Side-chain replacements in a nanobody against a cystatin

The target is a cystatin domain-containing protein from Durocryptodira, possibly a single domain of it.

Target sequence: MSSMGGWSETLDATRKVQVIADEVKPQLEEKDKKPYPVFVAIKYRSQMVAGTNYLIKVSVSNSNDECVHLKVFQSLPHEKKGPSLTSYETGKTKNDPLEPF

Starting nanobody, numbered sequentially along the chain, as is the target: QVKLEESGGGLVQAGGSLRLSCAASGRTDSILHSGWFRQTPGKERELVAAINRSGSNTHYADSVKGRFTISRDNAKSTVYLQMNSLKPEDTAVYYCAAGGIDTLSKYWGPGTQVTVSS

Modelled complex:
Amino acid sequence: MSSMGGWSETLDATRKVQVIADEVKPQLEEKDKKPYPVFVAIKYRSQMVAGTNYLIKVSVSNSNDECVHLKVFQSLPHEKKGPSLTSYETGKTKNDPLEPF
Amino acid sequence: QVKLEESGGGLVQAGGSLRLSCAASGRTDSILHSGWFRQTPGKERELVAAINRSGSNTHYADSVKGRFTISRDNAKSTVYLQMNSLKPEDTAVYYCAAGGIDTLSKYWGPGTQVTVSS
Repeated sequence: MSSMGGWSETLDATRKVQVIADEVKPQLEEKDKKPYPVFVAIKYRSQMVAGTNYLIKVSVSNSNDECVHLKVFQSLPHEKKGPSLTSYETGKTKNDPLEPF
Repeated sequence: QVKLEESGGGLVQAGGSLRLSCAASGRTDSILHSGWFRQTPGKERELVAAINRSGSNTHYADSVKGRFTISRDNAKSTVYLQMNSLKPEDTAVYYCAAGGIDTLSKYWGPGTQVTVSS
């Protein structure tokens, strides 16, 4: 049973969520060893920690429903650090629930 | 904007109980989740407990599990922290925090002191 502690409900991605996704895109491409020319955030959840964790559903294809799920950590603003890709799941679809991992 | 205001802190003997309240005002419909943090001098704030908007999803620090309960009353825009079986190690300033839906930002209360004497 996974912990869902402190996670918000699933919401539509905003422009700010897309910015976060774009900032970690190079980290995903390095870890997954492939480019992602289509990279559109569509859903997200956030978790209250010292800083913020995000789960972001990103659509990666214009032609099918393929998605990746990103887990991203954003430190508090005064630390002046960009977001960090903590983990990710590939092979997801638009209908797969955005569950904590 | 959202304004948060804590109450219920004070001095209590070890083994005792306190109930903290966090009243939210302003654009409270924009609050996505709320939580309690605590801080001792010279240390960073640590998350104690968190709760989502519906109250269906909660989280607790390991050090408080089984002793503290977070809850909410949406009609009053208020979040509570029931603290039972208090220990001297629970002594800290307790801060209410809320995360907004529109800005992904945190709002903080001014804090309330909890002091647990042995």

The structures and effects on binding described here are computed estimates, not measurements.

The first mutant has tyrosine in place of Leu32, a CDR1 residue of the binder that packs against the target's Ser8 and Leu11. The predicted effect on affinity is detrimental, and the starting sequence remains the working design. No reliable binding pose emerges, perhaps because the longer, rigid ring does not fit where leucine lies.

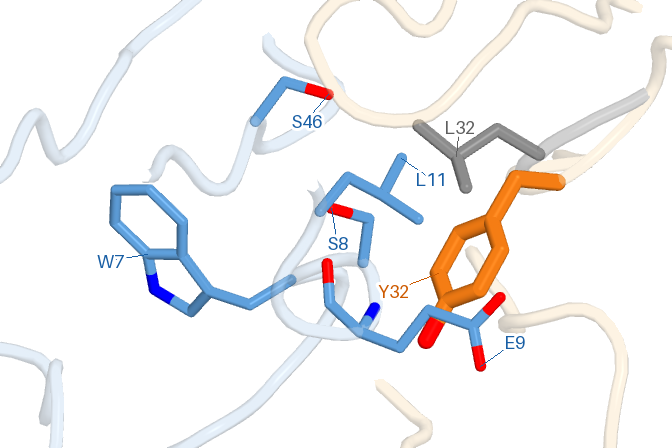
Tyrosine (orange) in place of Leu32 (gray), laid onto the earlier pose, with target residues including Ser8 and Leu11 in blue. The close-ups each come from a single predicted structure, whose polar contacts are dashed; the text goes by what most predictions agree on, which may be fewer bonds.

In the binder's CDR3, Gly99 only grazes the target's Met48. Should the binder carry phenylalanine here, its affinity is expected to rise, and this mutant becomes the working design. The ring packs against the target's strand residues Thr52 and Tyr54, probably covering a surface that glycine leaves bare. The binder's Asn57 loses contact with the target's Gly5.

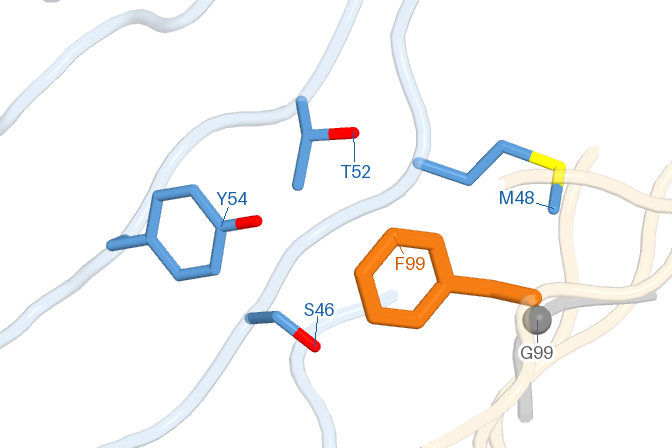
Phenylalanine in place of Gly99, with the target's Ser46, Met48, Thr52 and Tyr54.

The neighbouring Ala98 also brushes the target's Met48. With leucine in its place, the mutant is predicted to bind about as well as the working design, which is retained. Leucine finds no lasting contact with the target, and gains and losses elsewhere appear to cancel.

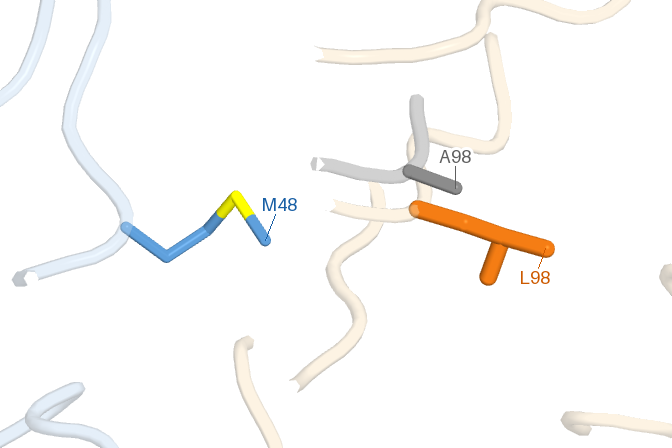
Leucine in place of Ala98, with the target's Met48.

Arginine is next put in place of CDR3's Thr103, which lightly touches Lys16 on the target's helix. The predicted binding outlook is strongly negative, and threonine stays. The complex has no dependable pose. A long, positively charged side chain beside a lysine could bring both crowding and repulsion.

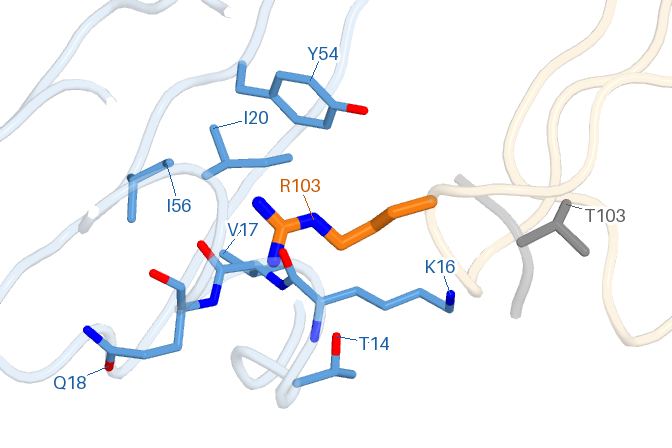
Arginine in place of Thr103, laid onto the earlier pose, with the target's Lys16, Val17 and Ile20.

The binder's Lys106, in CDR3, packs on the target's Met48 and hydrogen-bonds to the backbone of Ala50 and Gly51. With glutamate in its place, the computed effect on affinity is unfavorable, so lysine is kept. Glutamate rests against the target's Pro77 instead, and the binder's Phe99 slips off the target's Thr52. A carboxylate cannot donate hydrogen bonds to backbone carbonyls, which may explain the shift.

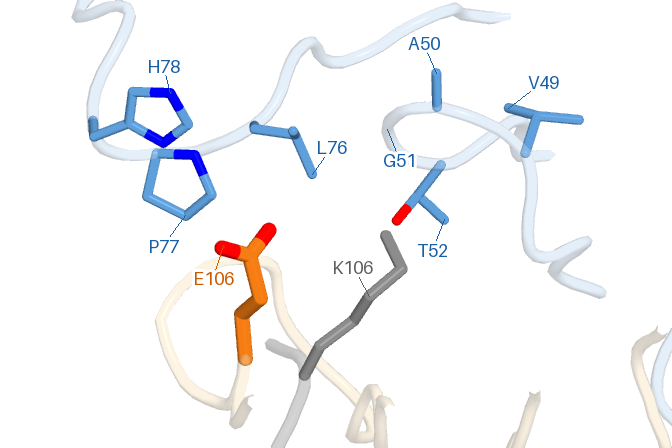
Glutamate in place of Lys106, with the target's Ala50, Gly51 and Pro77.

In CDR2, His59 packs against the target's Ser2 and Gly5 and hydrogen-bonds to the Ser2 backbone. Should arginine take its place, affinity is predicted to fall, and the working design stands. Arginine touches the target's Gly5 and Val49 but lacks that bond, while the binder's Ala97 and Lys106 lose their packing on Met48. The longer side chain may unsettle the surrounding fit.

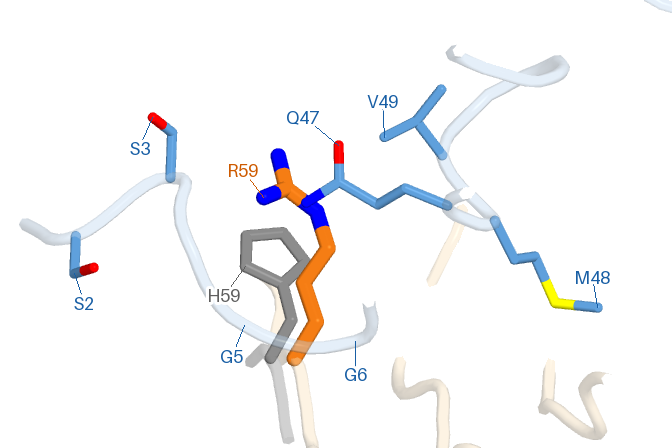
Arginine in place of His59, with the target's Ser2, Gly5 and Val49.

Another mutant has phenylalanine in place of CDR3's Leu104, which now lies against the target's Lys16. It is modelled as a far worse binder than the working design and is set aside. The new ring meets the target's Ile20, while the binder's Phe99 leaves Thr52 and Tyr54. Accommodating one aromatic ring seems to displace a more useful one.

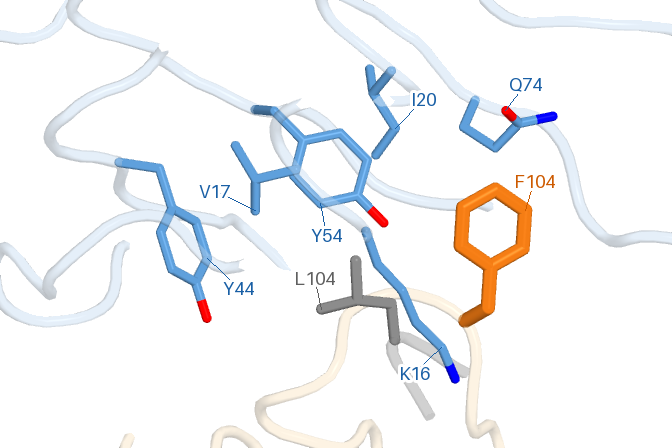
Phenylalanine in place of Leu104, with the target's Lys16, Ile20 and Tyr54.

Gly35, in CDR1, makes glancing contact with the target's Met48. For valine in its place, the computed outlook is very poor, and glycine stays. No convincing pose is found. The absence of a side chain here probably leaves room for the methionine.

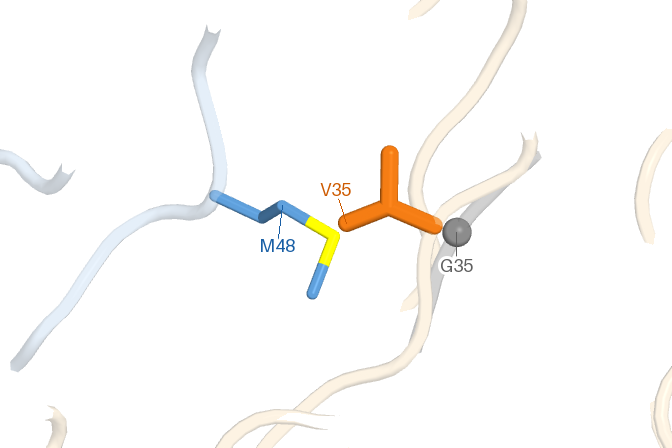
Valine in place of Gly35, laid onto the earlier pose, with the target's Met48.

Valine is also tried in place of CDR2's Ala50, another binder residue just touching the target's Met48. The predicted effect on affinity is severely detrimental, so alanine is retained. The pose is again uncertain, which suggests that a branched side chain crowds the methionine from this side too.

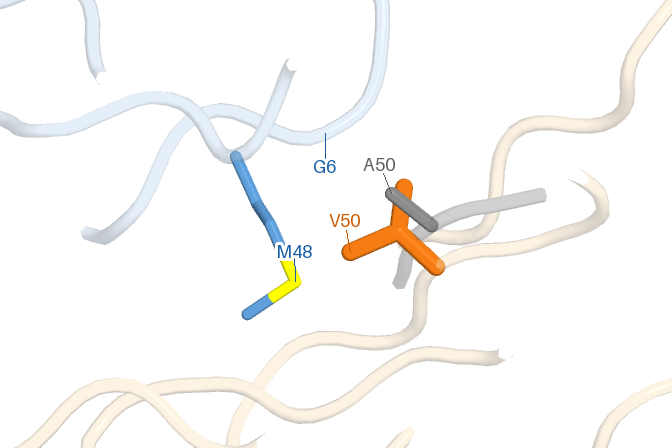
Valine in place of Ala50, with the target's Gly6 and Met48.

Arg53, in CDR2, has only a faint contact with the target's Glu9. Should the binder carry isoleucine instead, its affinity is expected to drop sharply, and the working design is unchanged. The mutant yields no trustworthy pose. A short, branched hydrocarbon presumably offers the acidic glutamate neither the reach nor the charge of arginine.

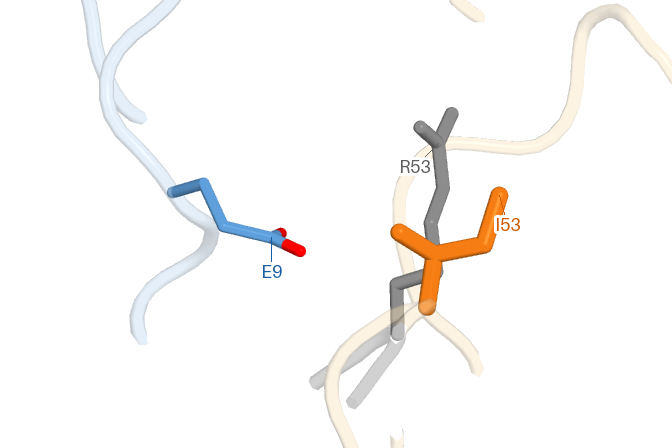
Isoleucine in place of Arg53, with the target's Glu9.

Further along CDR2, serine is put in place of Asn57, which packs on the target's Gly6. This mutant is predicted to bind better than the working design and succeeds it. Serine hydrogen-bonds to the Gly6 backbone. Elsewhere, the binder's Arg53 forms a salt bridge with the target's Glu9 as its Ser54 gives up a hydrogen bond there, and its Lys106 bonds to the target's Thr52. A compact hydroxyl may let the loop settle more favorably.

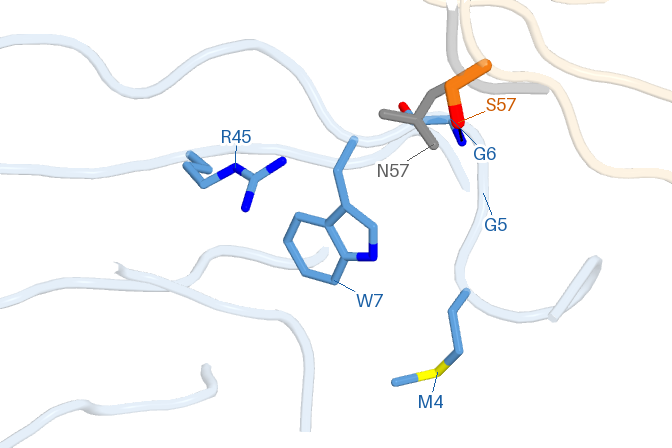
Serine in place of Asn57, with the target's Gly5, Gly6 and Trp7.

Alanine then takes the place of Ser57, the binder residue bonded to the target's Gly6 backbone. The predicted binding outlook is negative, and serine is kept. Alanine merely skims the target's Gly6 and Trp7. Since it differs from serine only by the hydroxyl, the hydrogen bond probably matters beyond small size alone.

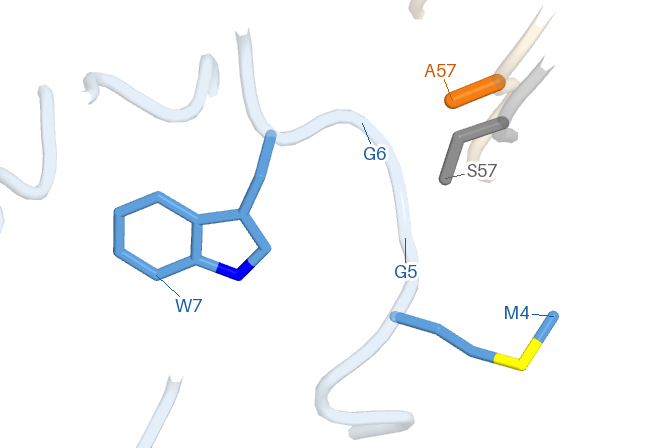
Alanine in place of Ser57, with the target's Gly6 and Trp7.

At the base of CDR3, Ala97 packs on the target's Met48. With asparagine in its place, the expected effect on affinity is highly detrimental, and alanine stays. Asparagine still touches Met48, but the binder's Lys106 loses both its packing there and its bond to the target's Thr52. A larger, polar amide is likely a poor neighbour for the nonpolar methionine.

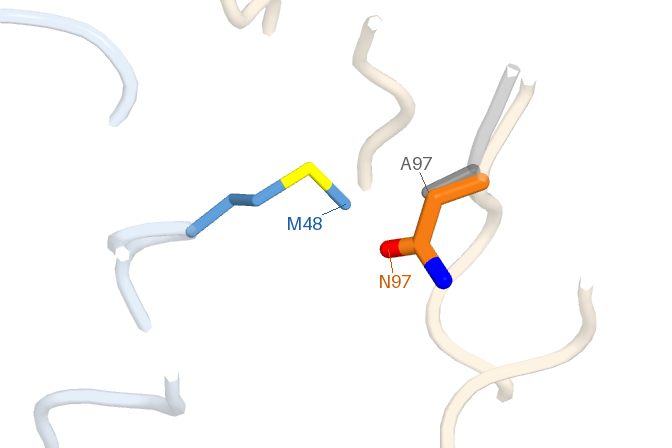
Asparagine in place of Ala97, with the target's Met48.

The binder's Phe99 rests on the target's Thr52 and Tyr54. Should valine replace it, affinity is predicted to fall steeply, so phenylalanine remains. Valine scarcely reaches the target's Ser46 and Met48, and new hydrogen bonds elsewhere do not compensate. Nonpolar character alone seems insufficient without the ring's length and breadth.

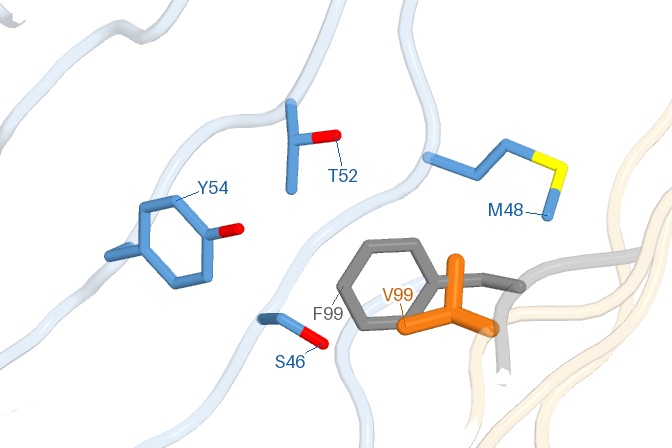
Valine in place of Phe99, with the target's Ser46, Met48, Thr52 and Tyr54.

Glycine is put in place of the binder's Arg53, now paired with the target's Glu9. The mutant is computed to be a much poorer binder than the working design and is not kept. Glycine holds no stable contact with the target. The missing salt bridge is the likely cause, perhaps together with a looser loop.

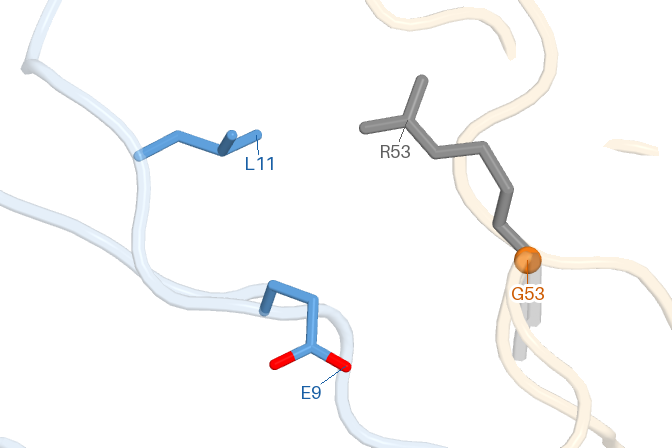
Glycine in place of Arg53, with the target's Glu9 and Leu11.

For methionine in place of the same salt-bridged Arg53, the predicted outlook is negative, and arginine stays. Methionine packs on the target's Glu9 and hydrogen-bonds to it through its own backbone. The penalty is milder than with isoleucine or glycine, suggesting that a long, flexible chain does part of arginine's job and the charge adds more.

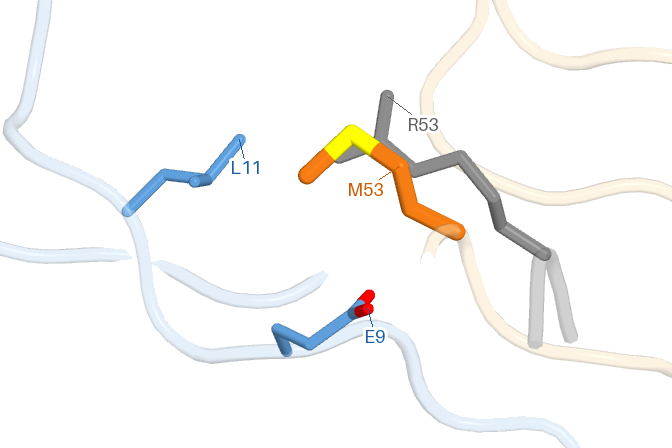
Methionine in place of Arg53, with the target's Glu9 and Leu11.

The binder's Lys106 now packs on the target's Met48 and hydrogen-bonds to Thr52 and the Gly51 backbone. With tyrosine in its place, the predicted effect on affinity is strongly beneficial, and this mutant becomes the working design. Tyrosine preserves these interactions and adds packing on the target's Gly51 and Leu76. The binder's Trp108 also reaches Leu76, and its His33 gains a bond to the target's Ser46 backbone. A broad ring that can still donate a hydrogen bond appears to suit this site better than a positive charge.

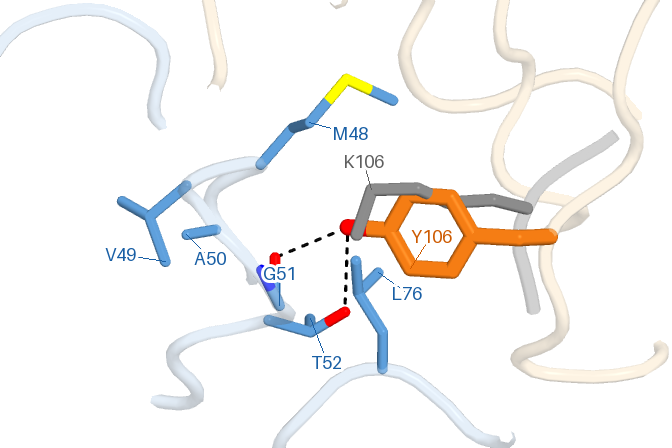
Tyrosine in place of Lys106, with the target's Met48, Gly51, Thr52 and Leu76.

Tyr106 thus engages the target's Met48, Gly51, Thr52 and Leu76. Should the binder carry aspartate here, its affinity is expected to fall greatly, and tyrosine is retained. Like glutamate, aspartate touches the target's Pro77 instead, and the binder's Phe99 comes away from Thr52 and Tyr54. A short acid offers neither a ring nor a side-chain donor, and losing them apparently disturbs the rest of CDR3.

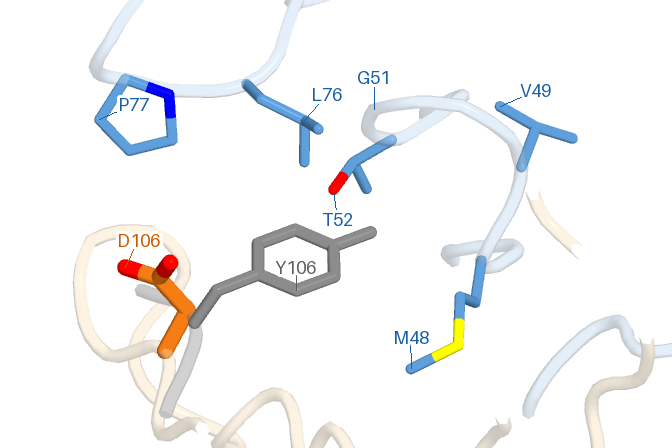
Aspartate in place of Tyr106, with the target's Gly51, Thr52, Leu76 and Pro77.

In CDR1, His33 packs on the target's Ser8, Ser46, Gln47 and Met48, and hydrogen-bonds to Ser46 and the Gly6 backbone. With threonine in its place, the mutant is predicted to bind less well than the working design, which stands. Threonine keeps only the packing on Ser8, probably being too short to bridge the target's loop and strand.

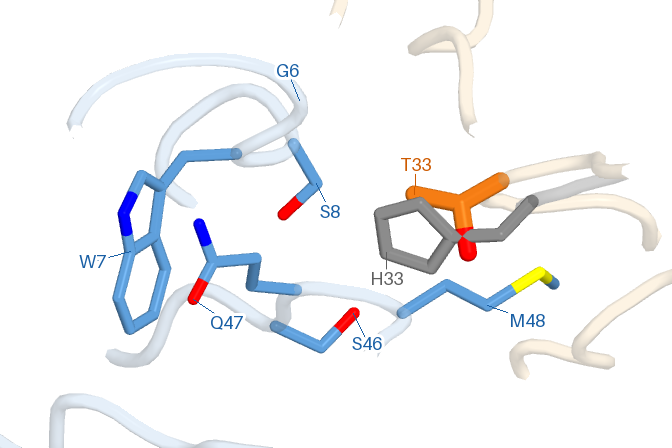
Threonine in place of His33, with the target's Gly6, Ser8, Ser46, Gln47 and Met48.

The best design overall has serine in place of Asn57, phenylalanine in place of Gly99 and tyrosine in place of Lys106. Its modelled interface is confident, and it is predicted to bind far better than the starting nanobody.

Final sequence: QVKLEESGGGLVQAGGSLRLSCAASGRTDSILHSGWFRQTPGKERELVAAINRSGSSTHYADSVKGRFTISRDNAKSTVYLQMNSLKPEDTAVYYCAAFGIDTLSYYWGPGTQVTVSS

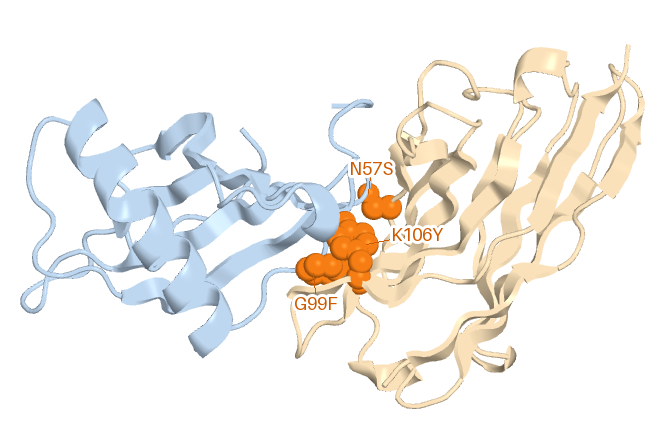
The final complex, with the target pale blue, the binder pale orange and the side chains that differ from the start as orange spheres.

Against this target, the predictions favor a binder that encloses Met48 without crowding it. The binder's His33, Tyr106 and framework residues Phe37 and Leu47 pack around the methionine, while its positions 35, 50 and 97 do best as glycine, alanine and alanine. Aromatic rings are favored at binder position 99, over the target's Thr52 and Tyr54, and at position 106, where tyrosine combines packing on Leu76 with hydrogen bonds to Gly51 and Thr52.

Along the target's N-terminal loop, the predictions favor histidines at binder positions 33 and 59, a small hydroxyl at 57 for the Gly6 backbone, and arginine at 53 for Glu9. Leucine is preferred to an aromatic ring at binder position 32, beside the target's Leu11, and at 104, beside its helix. The replacements to avoid are those that add bulk at binder positions 35, 50 or 97, put an acid at 106, shorten the side chains at 33, 53 or 99, or set arginine at 103 next to the target's Lys16.